# Side-chain swaps in a minibinder for Helicobacter methyltransferase H

The starting design is a 73-residue minibinder that lies with its third helix against a helical patch of ribosomal RNA large subunit methyltransferase H from Helicobacter. All structures and binding effects described here come from computation, not from experiment.

Target: MRCVVYSIAKSSPLELVKIYQKQCRQFDCELELVDLFPKNTANAQKVSKKLAQKSYSLAFEPYLNPKAKNIALHPKAQRGDSFAFSKMLENHLNINFFIAGAYGFEENFLKDCQAWSLSEMTFSHEVAKIVLCEQIYRALSIIFKHPYHK

Starting design: MIRLTLDELAEKFGLDPDKEPDPTLQRAKRGVLAKLRARYGDDLYFADLDAAEDEVANTYLEVMAEMQAEEQQ

A model of the two together, with the target as the first chain:
Amino acid sequence: MRCVVYSIAKSSPLELVKIYQKQCRQFDCELELVDLFPKNTANAQKVSKKLAQKSYSLAFEPYLNPKAKNIALHPKAQRGDSFAFSKMLENHLNINFFIAGAYGFEENFLKDCQAWSLSEMTFSHEVAKIVLCEQIYRALSIIFKHPYHK
Amino acid sequence: MIRLTLDELAEKFGLDPDKEPDPTLQRAKRGVLAKLRARYGDDLYFADLDAAEDEVANTYLEVMAEMQAEEQQ
Repeated sequence: MRCVVYSIAKSSPLELVKIYQKQCRQFDCELELVDLFPKNTANAQKVSKKLAQKSYSLAFEPYLNPKAKNIALHPKAQRGDSFAFSKMLENHLNINFFIAGAYGFEENFLKDCQAWSLSEMTFSHEVAKIVLCEQIYRALSIIFKHPYHK
Repeated sequence: MIRLTLDELAEKFGLDPDKEPDPTLQRAKRGVLAKLRARYGDDLYFADLDAAEDEVANTYLEVMAEMQAEEQQ
């Protein structure tokens, strides 16, 4: 099982990521974070929301795999508890998560993904990555452990 | 359906390169106007303003990709 988090970002908090990567390996899941910040995204963000959103879609396009489970983290999307999230990951070998930049997703990109919300509350981009890693680990625990014994 | 001249489109979406202080964005705006003129002439038709903004944004992406490719040569 492979989970990749594609983010419009310059960096990730490497030490926390390593902890979650080790935890996910318990369940034979490779967790990877890929930070994407192309030169044209910085310029696009100075011009308009729509151009910024399109630049994010362009950056994500090589990684959008129709044979994988593609999940866009969108604050106004469907929410659920850890069990609902775990069902979304269940029975998929390759899972891609996408975290847009500050201007959010282009609507056309969202049509190619299942949208999911981590919370009604807004998180910073870096905090959202950490929350996602934690939720992935919890989901794997539910899928590969017997959840009814907790 | 809406009709915009190229000058009206440029004013509506802030494409005037002479008002742009950033040299990279100024060059991009010149490229966007040149491509839109080459494709549509001076009279452009769109379903609505959102469709016009989409075409401007897509043209920006093309120009910025071309500018990036030129810098790497």

On that helix, binder A57, Y60, L61 and M64 surround the target's L51. Toward one end, binder D50 and D54 form salt bridges with target K50 and K54; toward the other, binder Q68 hydrogen-bonds to target N40. Binder D22, in a loop, and L25, on the second helix, meet target K46. Each mutant is made from, and compared with, the best design so far.

## Mutant 1: E53D

Binder E53, on the third helix, packs against target K50. Shortening it to aspartate leaves predicted binding about the same, and the swap is not kept. D53 preserves the charge and the contact, although binder M64 loses its backbone hydrogen bond to target N40.

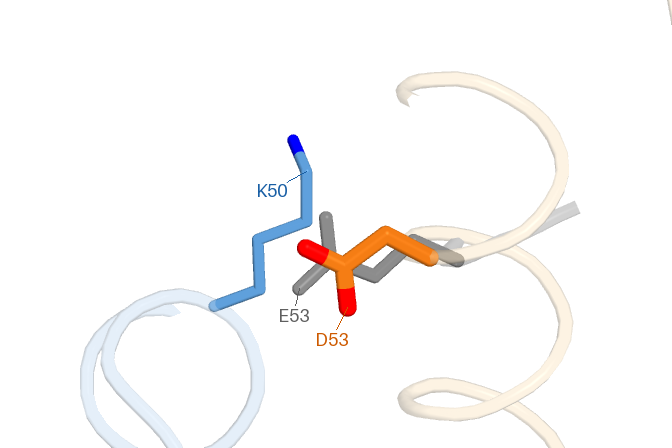
E53D beside target K50, with the old side chain gray, the new one orange and target residues blue. Only one of the repeated predictions is pictured each time, with dashes for its possible hydrogen bonds; some don't hold up in repeat predictions, and the text doesn't count them.

## Mutant 2: L25P and A65M

Binder L25 rests on target N43 and K46, while A65, on the third helix, only grazes target N40. Predicted binding is much weaker, and no reliable placement emerges. Proline may distort the second helix, but the methionine could also contribute.

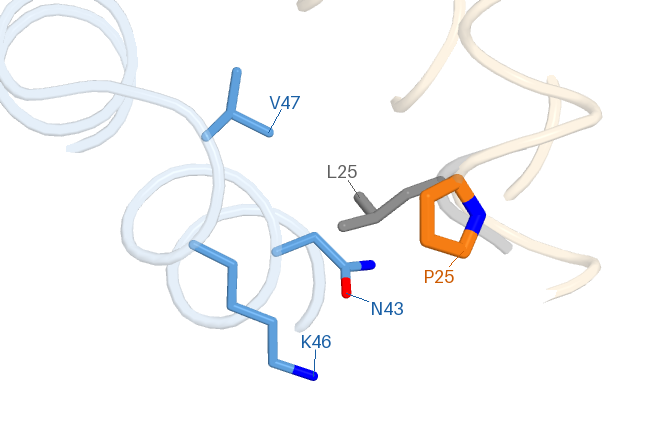
L25P overlaid on the earlier pose, with target N43, K46 and V47.

## Mutant 3: T24G and A57N

Binder T24, on the second helix, brushes target N43, and A57 sits among target K50, L51 and K54. The predicted effect is strongly negative, leaving the binding mode uncertain. Asparagine may be too large for the alanine's place, or glycine may loosen its helix.

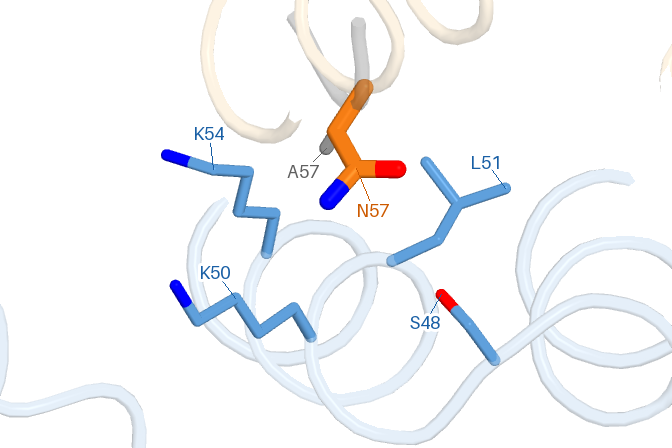
A57N among target S48, K50, L51 and K54.

## Mutant 4: L25E

Glutamate alone replaces the binder leucine that lies against target N43 and K46. This is expected to hurt badly, and the binder finds no dependable pose. An acid might seem a good partner for lysine, but the position apparently needs leucine's nonpolar packing more.

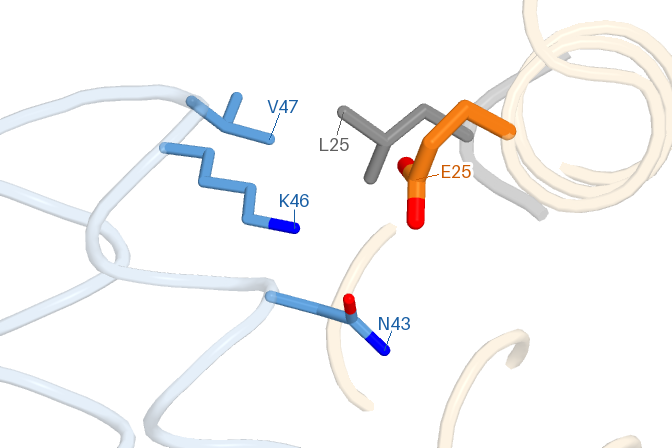
L25E superimposed on the earlier pose, near target N43, K46 and V47.

## Mutant 5: L61A and Q68I

Binder L61 covers target L51, K54 and S55, and Q68 hydrogen-bonds to target N40. The pair is computed to be highly unfavorable, with no trustworthy complex. Alanine gives up nonpolar bulk and isoleucine cannot make the side-chain hydrogen bond; either loss could matter.

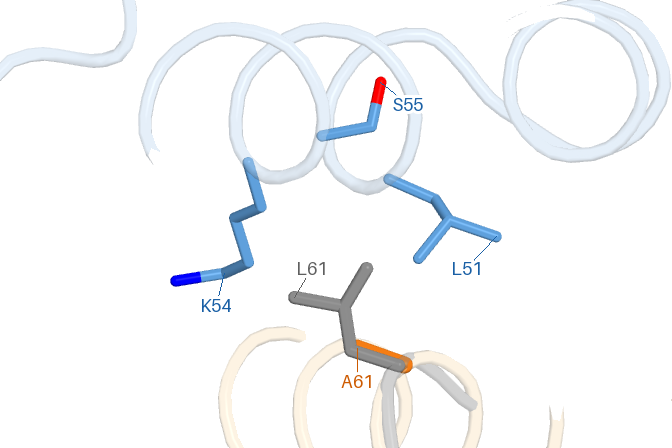
L61A overlaid on the earlier pose, with target L51, K54 and S55.

## Mutant 6: T24L and M64K

Binder T24 has only a glancing contact with target N43, whereas M64 packs against target N40, A44 and L51. Predicted binding is far weaker, and the placement is unresolved. A charge next to the target's alanine and leucine is a plausible cause, though T24L is not tested separately.

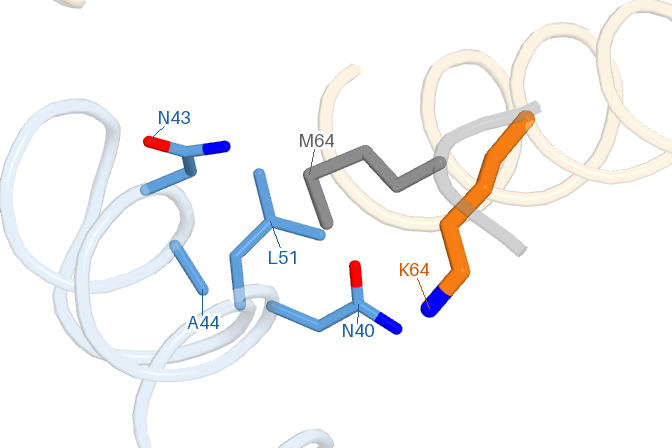
M64K facing target N40, N43, A44 and L51.

## Mutant 7: L25A and E53N

These swaps trim the binder leucine on target N43 and K46 and neutralize the glutamate on target K50. The predicted effect is negative. The binder adopts a different pose, where A25 has no lasting contact and N53 packs on target F123 and hydrogen-bonds to its backbone. Less packing and less charge may both loosen the original arrangement.

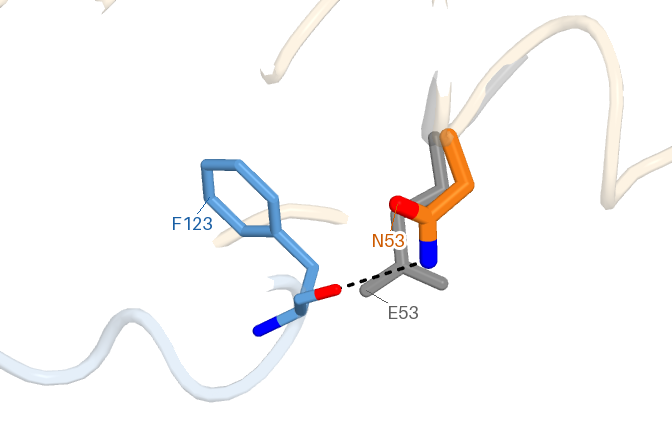
E53N near target F123, with the old binder laid onto the new pose.

## Mutant 8: L61M

Methionine replaces the binder leucine lying over target L51, K54 and S55. Predicted binding is weaker, so the starting design stands. M61 keeps those partners and reaches target L58, but binder M64 loses its backbone hydrogen bond to target N40. That bond also disappears in mutant 1 without apparent cost, so the contacts do not fully explain the decline.

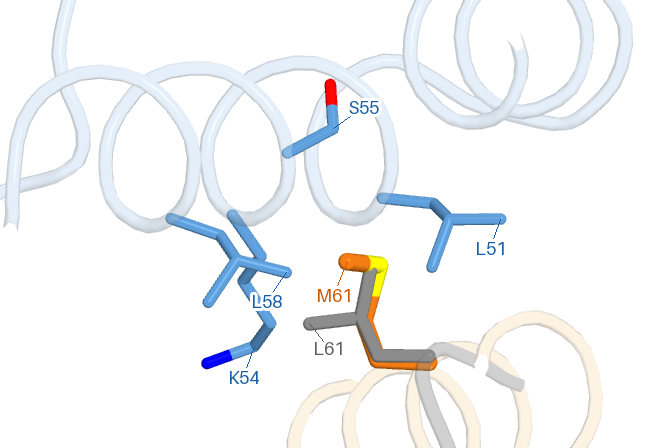
L61M against target L51, K54, S55 and L58.

## Mutant 9: E53D and A57W

Binder E53 and A57 both touch target K50, and A57 also meets target L51 and K54. Together the swaps are expected to hurt greatly, and no credible pose results. Since E53D alone is neutral in this background, tryptophan is the likely cause, probably too bulky for such close packing.

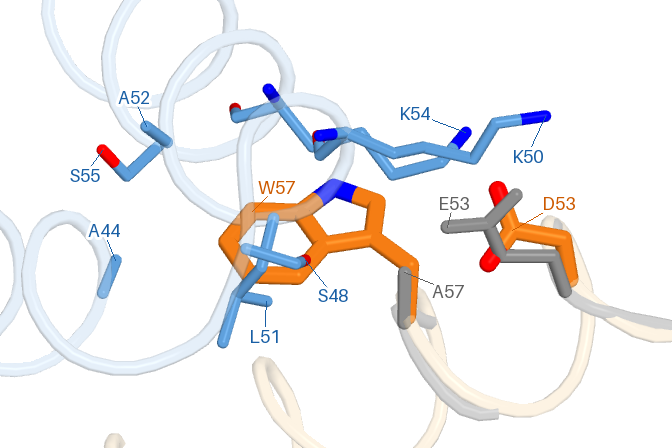
A57W and E53D overlaid on the earlier pose, around target K50, L51 and K54.

## Mutant 10: L61M and M64F

Binder L61 and M64 share target L51, with L61 extending to target K54 and S55, and M64 to target N40 and A44. Predicted binding is stronger, and both swaps are carried forward. M61 trades target K54 for L58, while F64 retains the methionine's packing partners and adds target N43. Because L61M alone is unfavorable, the gain probably comes from the broad aromatic ring covering this patch, by itself or in cooperation with M61.

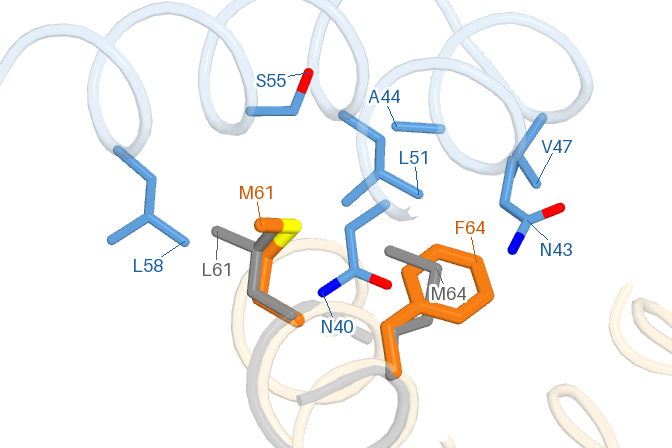
M64F and L61M along target N40, N43, A44, V47, L51, S55 and L58.

## Mutant 11: L25R and F64S

In the best design so far, binder L25 leans on target K46 and V47, and F64 spans target N40, N43, A44 and L51. The swaps are computed to be very unfavorable, with no well-defined docking. Arginine brings positive charge toward a lysine and serine removes the ring, so both are suspect.

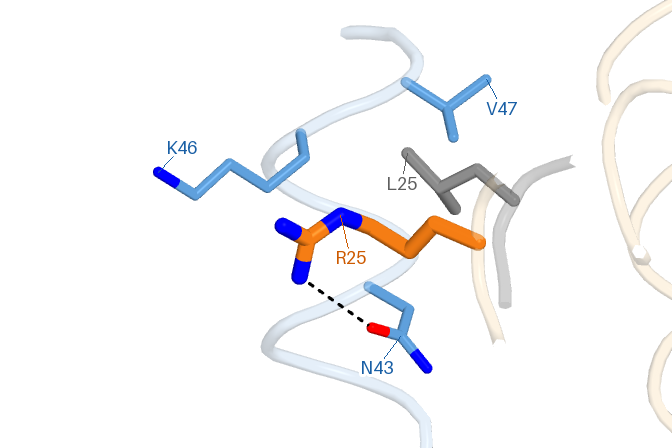
L25R beside target N43, K46 and V47.

## Mutant 12: L25V and E71R

Binder L25 packs on target K46 and V47, and E71, late in the third helix, now forms a salt bridge with target K39. The predicted effect is large and negative. V25 keeps its partners, but R71 puts like charge beside target K39. Binder M61 and F64 gain contacts, while D50 and D54 lose their salt bridges and A57 leaves target L51. Repulsion may shift the helix, though valine could share the blame.

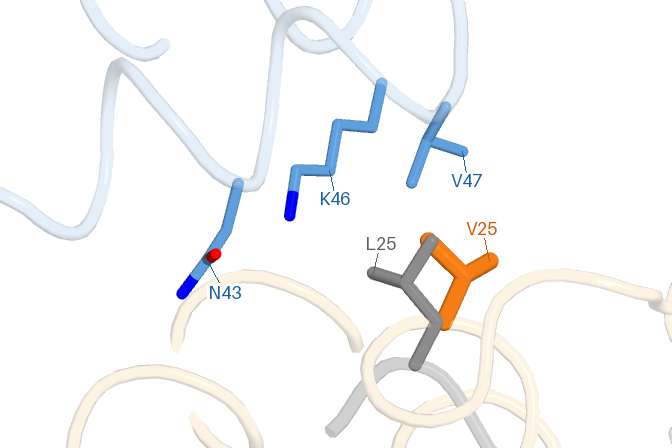
L25V next to target N43, K46 and V47.

## Mutant 13: Q68N

Binder Q68 hydrogen-bonds to target N40, and asparagine offers the same amide on a shorter arm. Predicted binding is essentially unchanged, and glutamine stays. N68 still makes the bond, suggesting that either length suits this position.

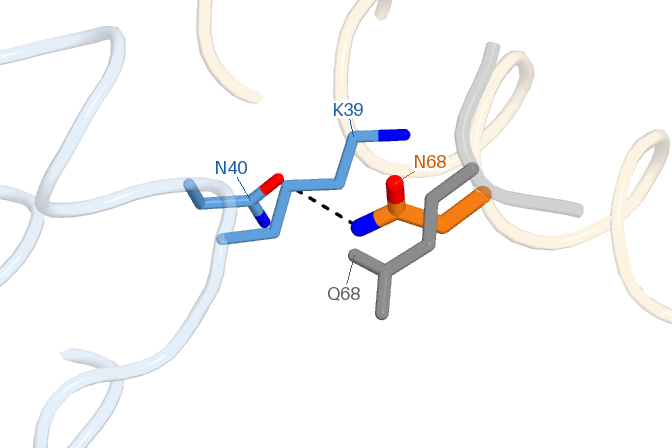
Q68N near target K39 and N40.

## Mutant 14: K19S

Binder K19 lies in a loop without steady target contact. The predicted effect of serine is neutral, and it is not adopted. S19 also stays clear of the target, which probably explains the indifference.

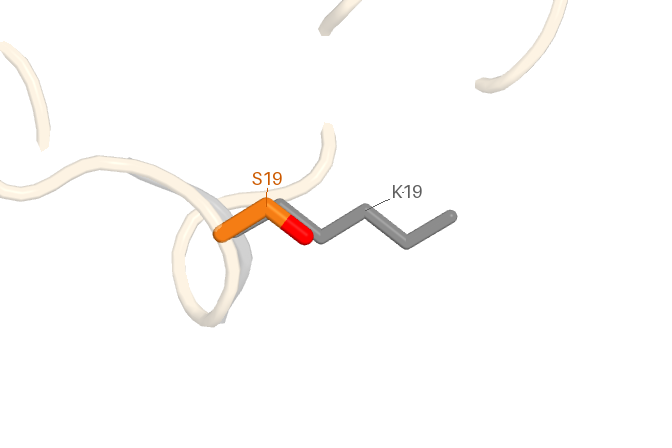
K19S, with no target residue close enough to draw.

## Mutant 15: G14K and E55Y

Neither binder G14, in a loop, nor E55, on the third helix, touches the target consistently. The pair is expected to help and joins the best design so far. The new side chains make no steady target contact either. Elsewhere, binder N58 and M61 gain packing on target K54, and D50 loses its backbone hydrogen bond to target K50. An indirect effect on the binder's shape is possible, but neither swap can be credited alone.

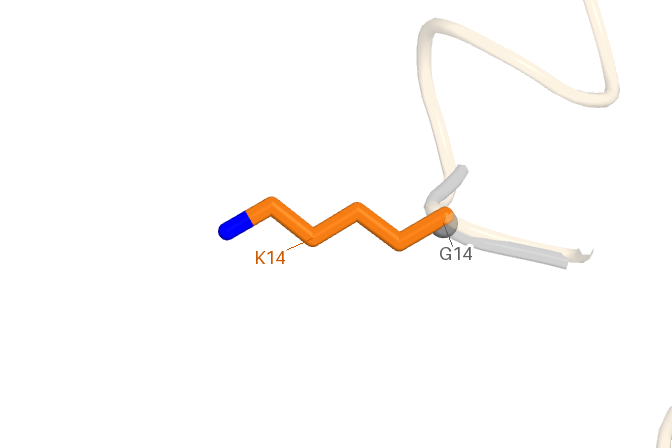
G14K, with no target residue within drawing range.

## Mutant 16: N58R and Y60S

Binder N58 hydrogen-bonds to and packs on target K54, while Y60 covers target V47 and L51. Predicted binding is much weaker. The pose changes, leaving R58 without a stable partner and S60 on target V127. Losing the aromatic cover and bringing arginine toward a lysine could each disfavor the original site.

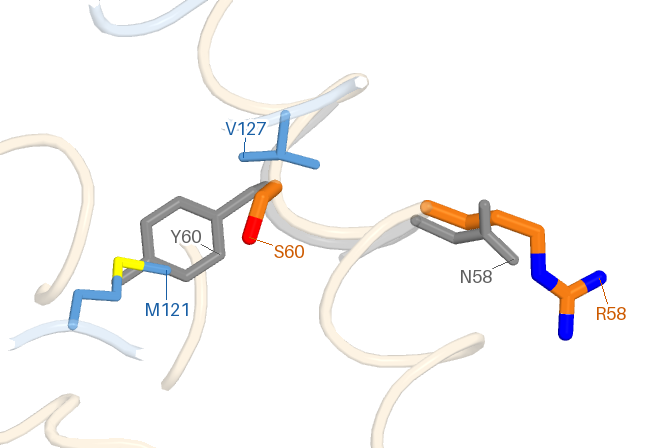
Y60S and N58R, with target M121 and V127 and the old binder laid onto the new pose.

## Mutant 17: D22A and Q68R

Binder D22 forms a salt bridge with target K46, and Q68 bonds to target N40. The combination is computed to be strongly unfavorable. In a different pose, A22 skims target Q135, while R68 packs on target I19 and Y20 and pairs with target E134, close to the like charge of target R138. Both swaps make the binder more positive, which likely suits the original lysine-rich patch poorly.

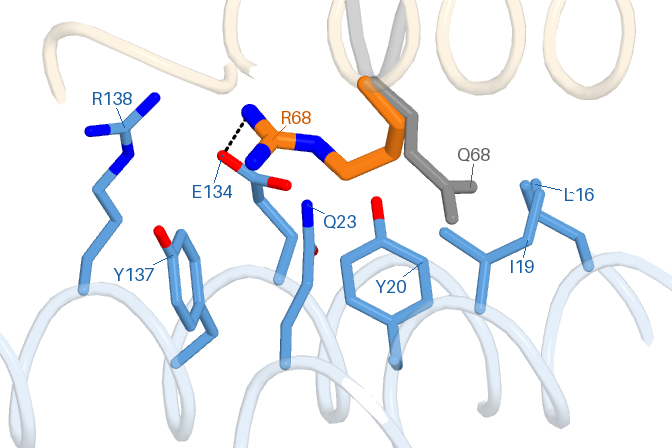
Q68R among target I19, Y20, E134 and R138, with the old binder laid onto the new pose.

## Mutant 18: T24I and Y60F

Binder T24 lightly touches target N43, and Y60 packs against target V47 and L51. Removing both hydroxyl groups through these swaps is expected to hurt. I24 and F60 keep the same partners, so the contacts leave the loss unexplained.

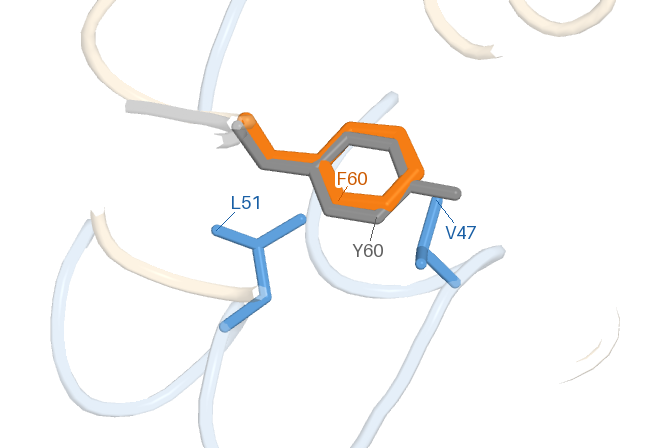
Y60F against target V47 and L51.

## Mutant 19: E53D

Binder E53 still rests on target K50, now in a design carrying G14K, E55Y, L61M and M64F. Here the predicted effect of aspartate is positive, and it is kept. D53 packs on the same lysine, so the contacts offer no clear reason. The contrast with mutant 1 suggests that a swap's value can depend on the surrounding sequence.

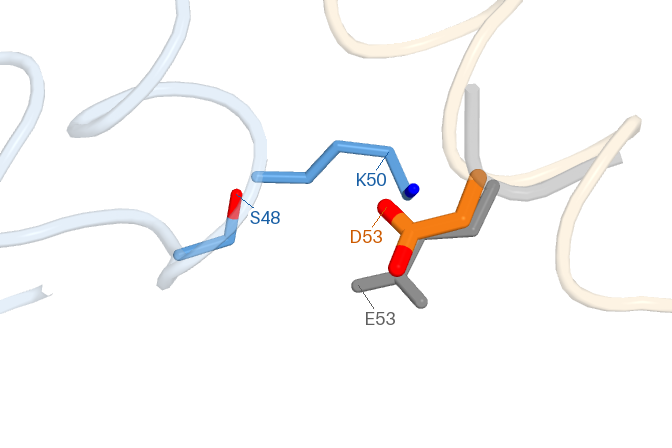
E53D beside target S48 and K50.

## The resulting design

The best design overall is mutant 19, with G14K, E53D, E55Y, L61M and M64F. Its predicted binding is much stronger than the starting design's, and its interface is modelled with confidence.

Final design: MIRLTLDELAEKFKLDPDKEPDPTLQRAKRGVLAKLRARYGDDLYFADLDAADDYVANTYMEVFAEMQAEEQQ

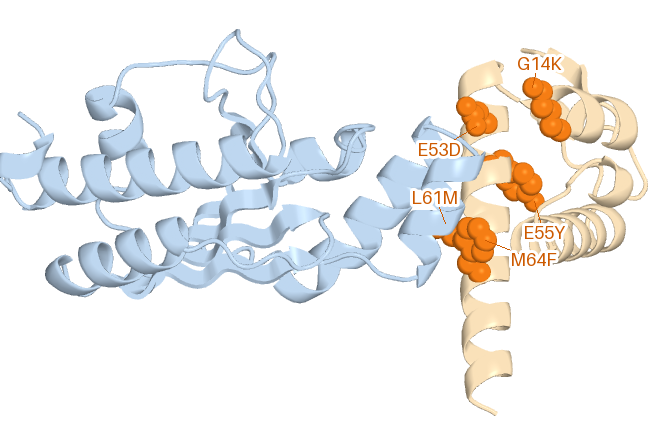
The final complex, with the target pale blue, the binder pale orange and the side chains changed from the start as orange spheres.

## What this target wants

The predictions favor a helix with a nonpolar face over target A44, V47, L51 and L58. That face has small alanine at binder position 57, tyrosine at 60, and methionine at 61 together with phenylalanine at 64. Leucine at binder position 25 adds packing on target N43, K46 and V47; every mutant that replaces it has weaker predicted binding.

Around this center, the favored designs meet the target's lysines with acids: binder D22 with K46, D50 and D53 with K50, D54 with K54, and E71 with K39. Binder D54 also lies near target E106, so more negative charge there may not help. Amides at binder positions 58 and 68 supply hydrogen bonds to target K54 and N40. Binder K14 and Y55 are favored as a pair, without direct contact.

The predictions argue against bulk at binder position 57, charge at 25, small or charged residues in place of the central nonpolar ones, and positive side chains facing the target's lysines. Most of these cautions rest on paired swaps, so they are less certain for any single position.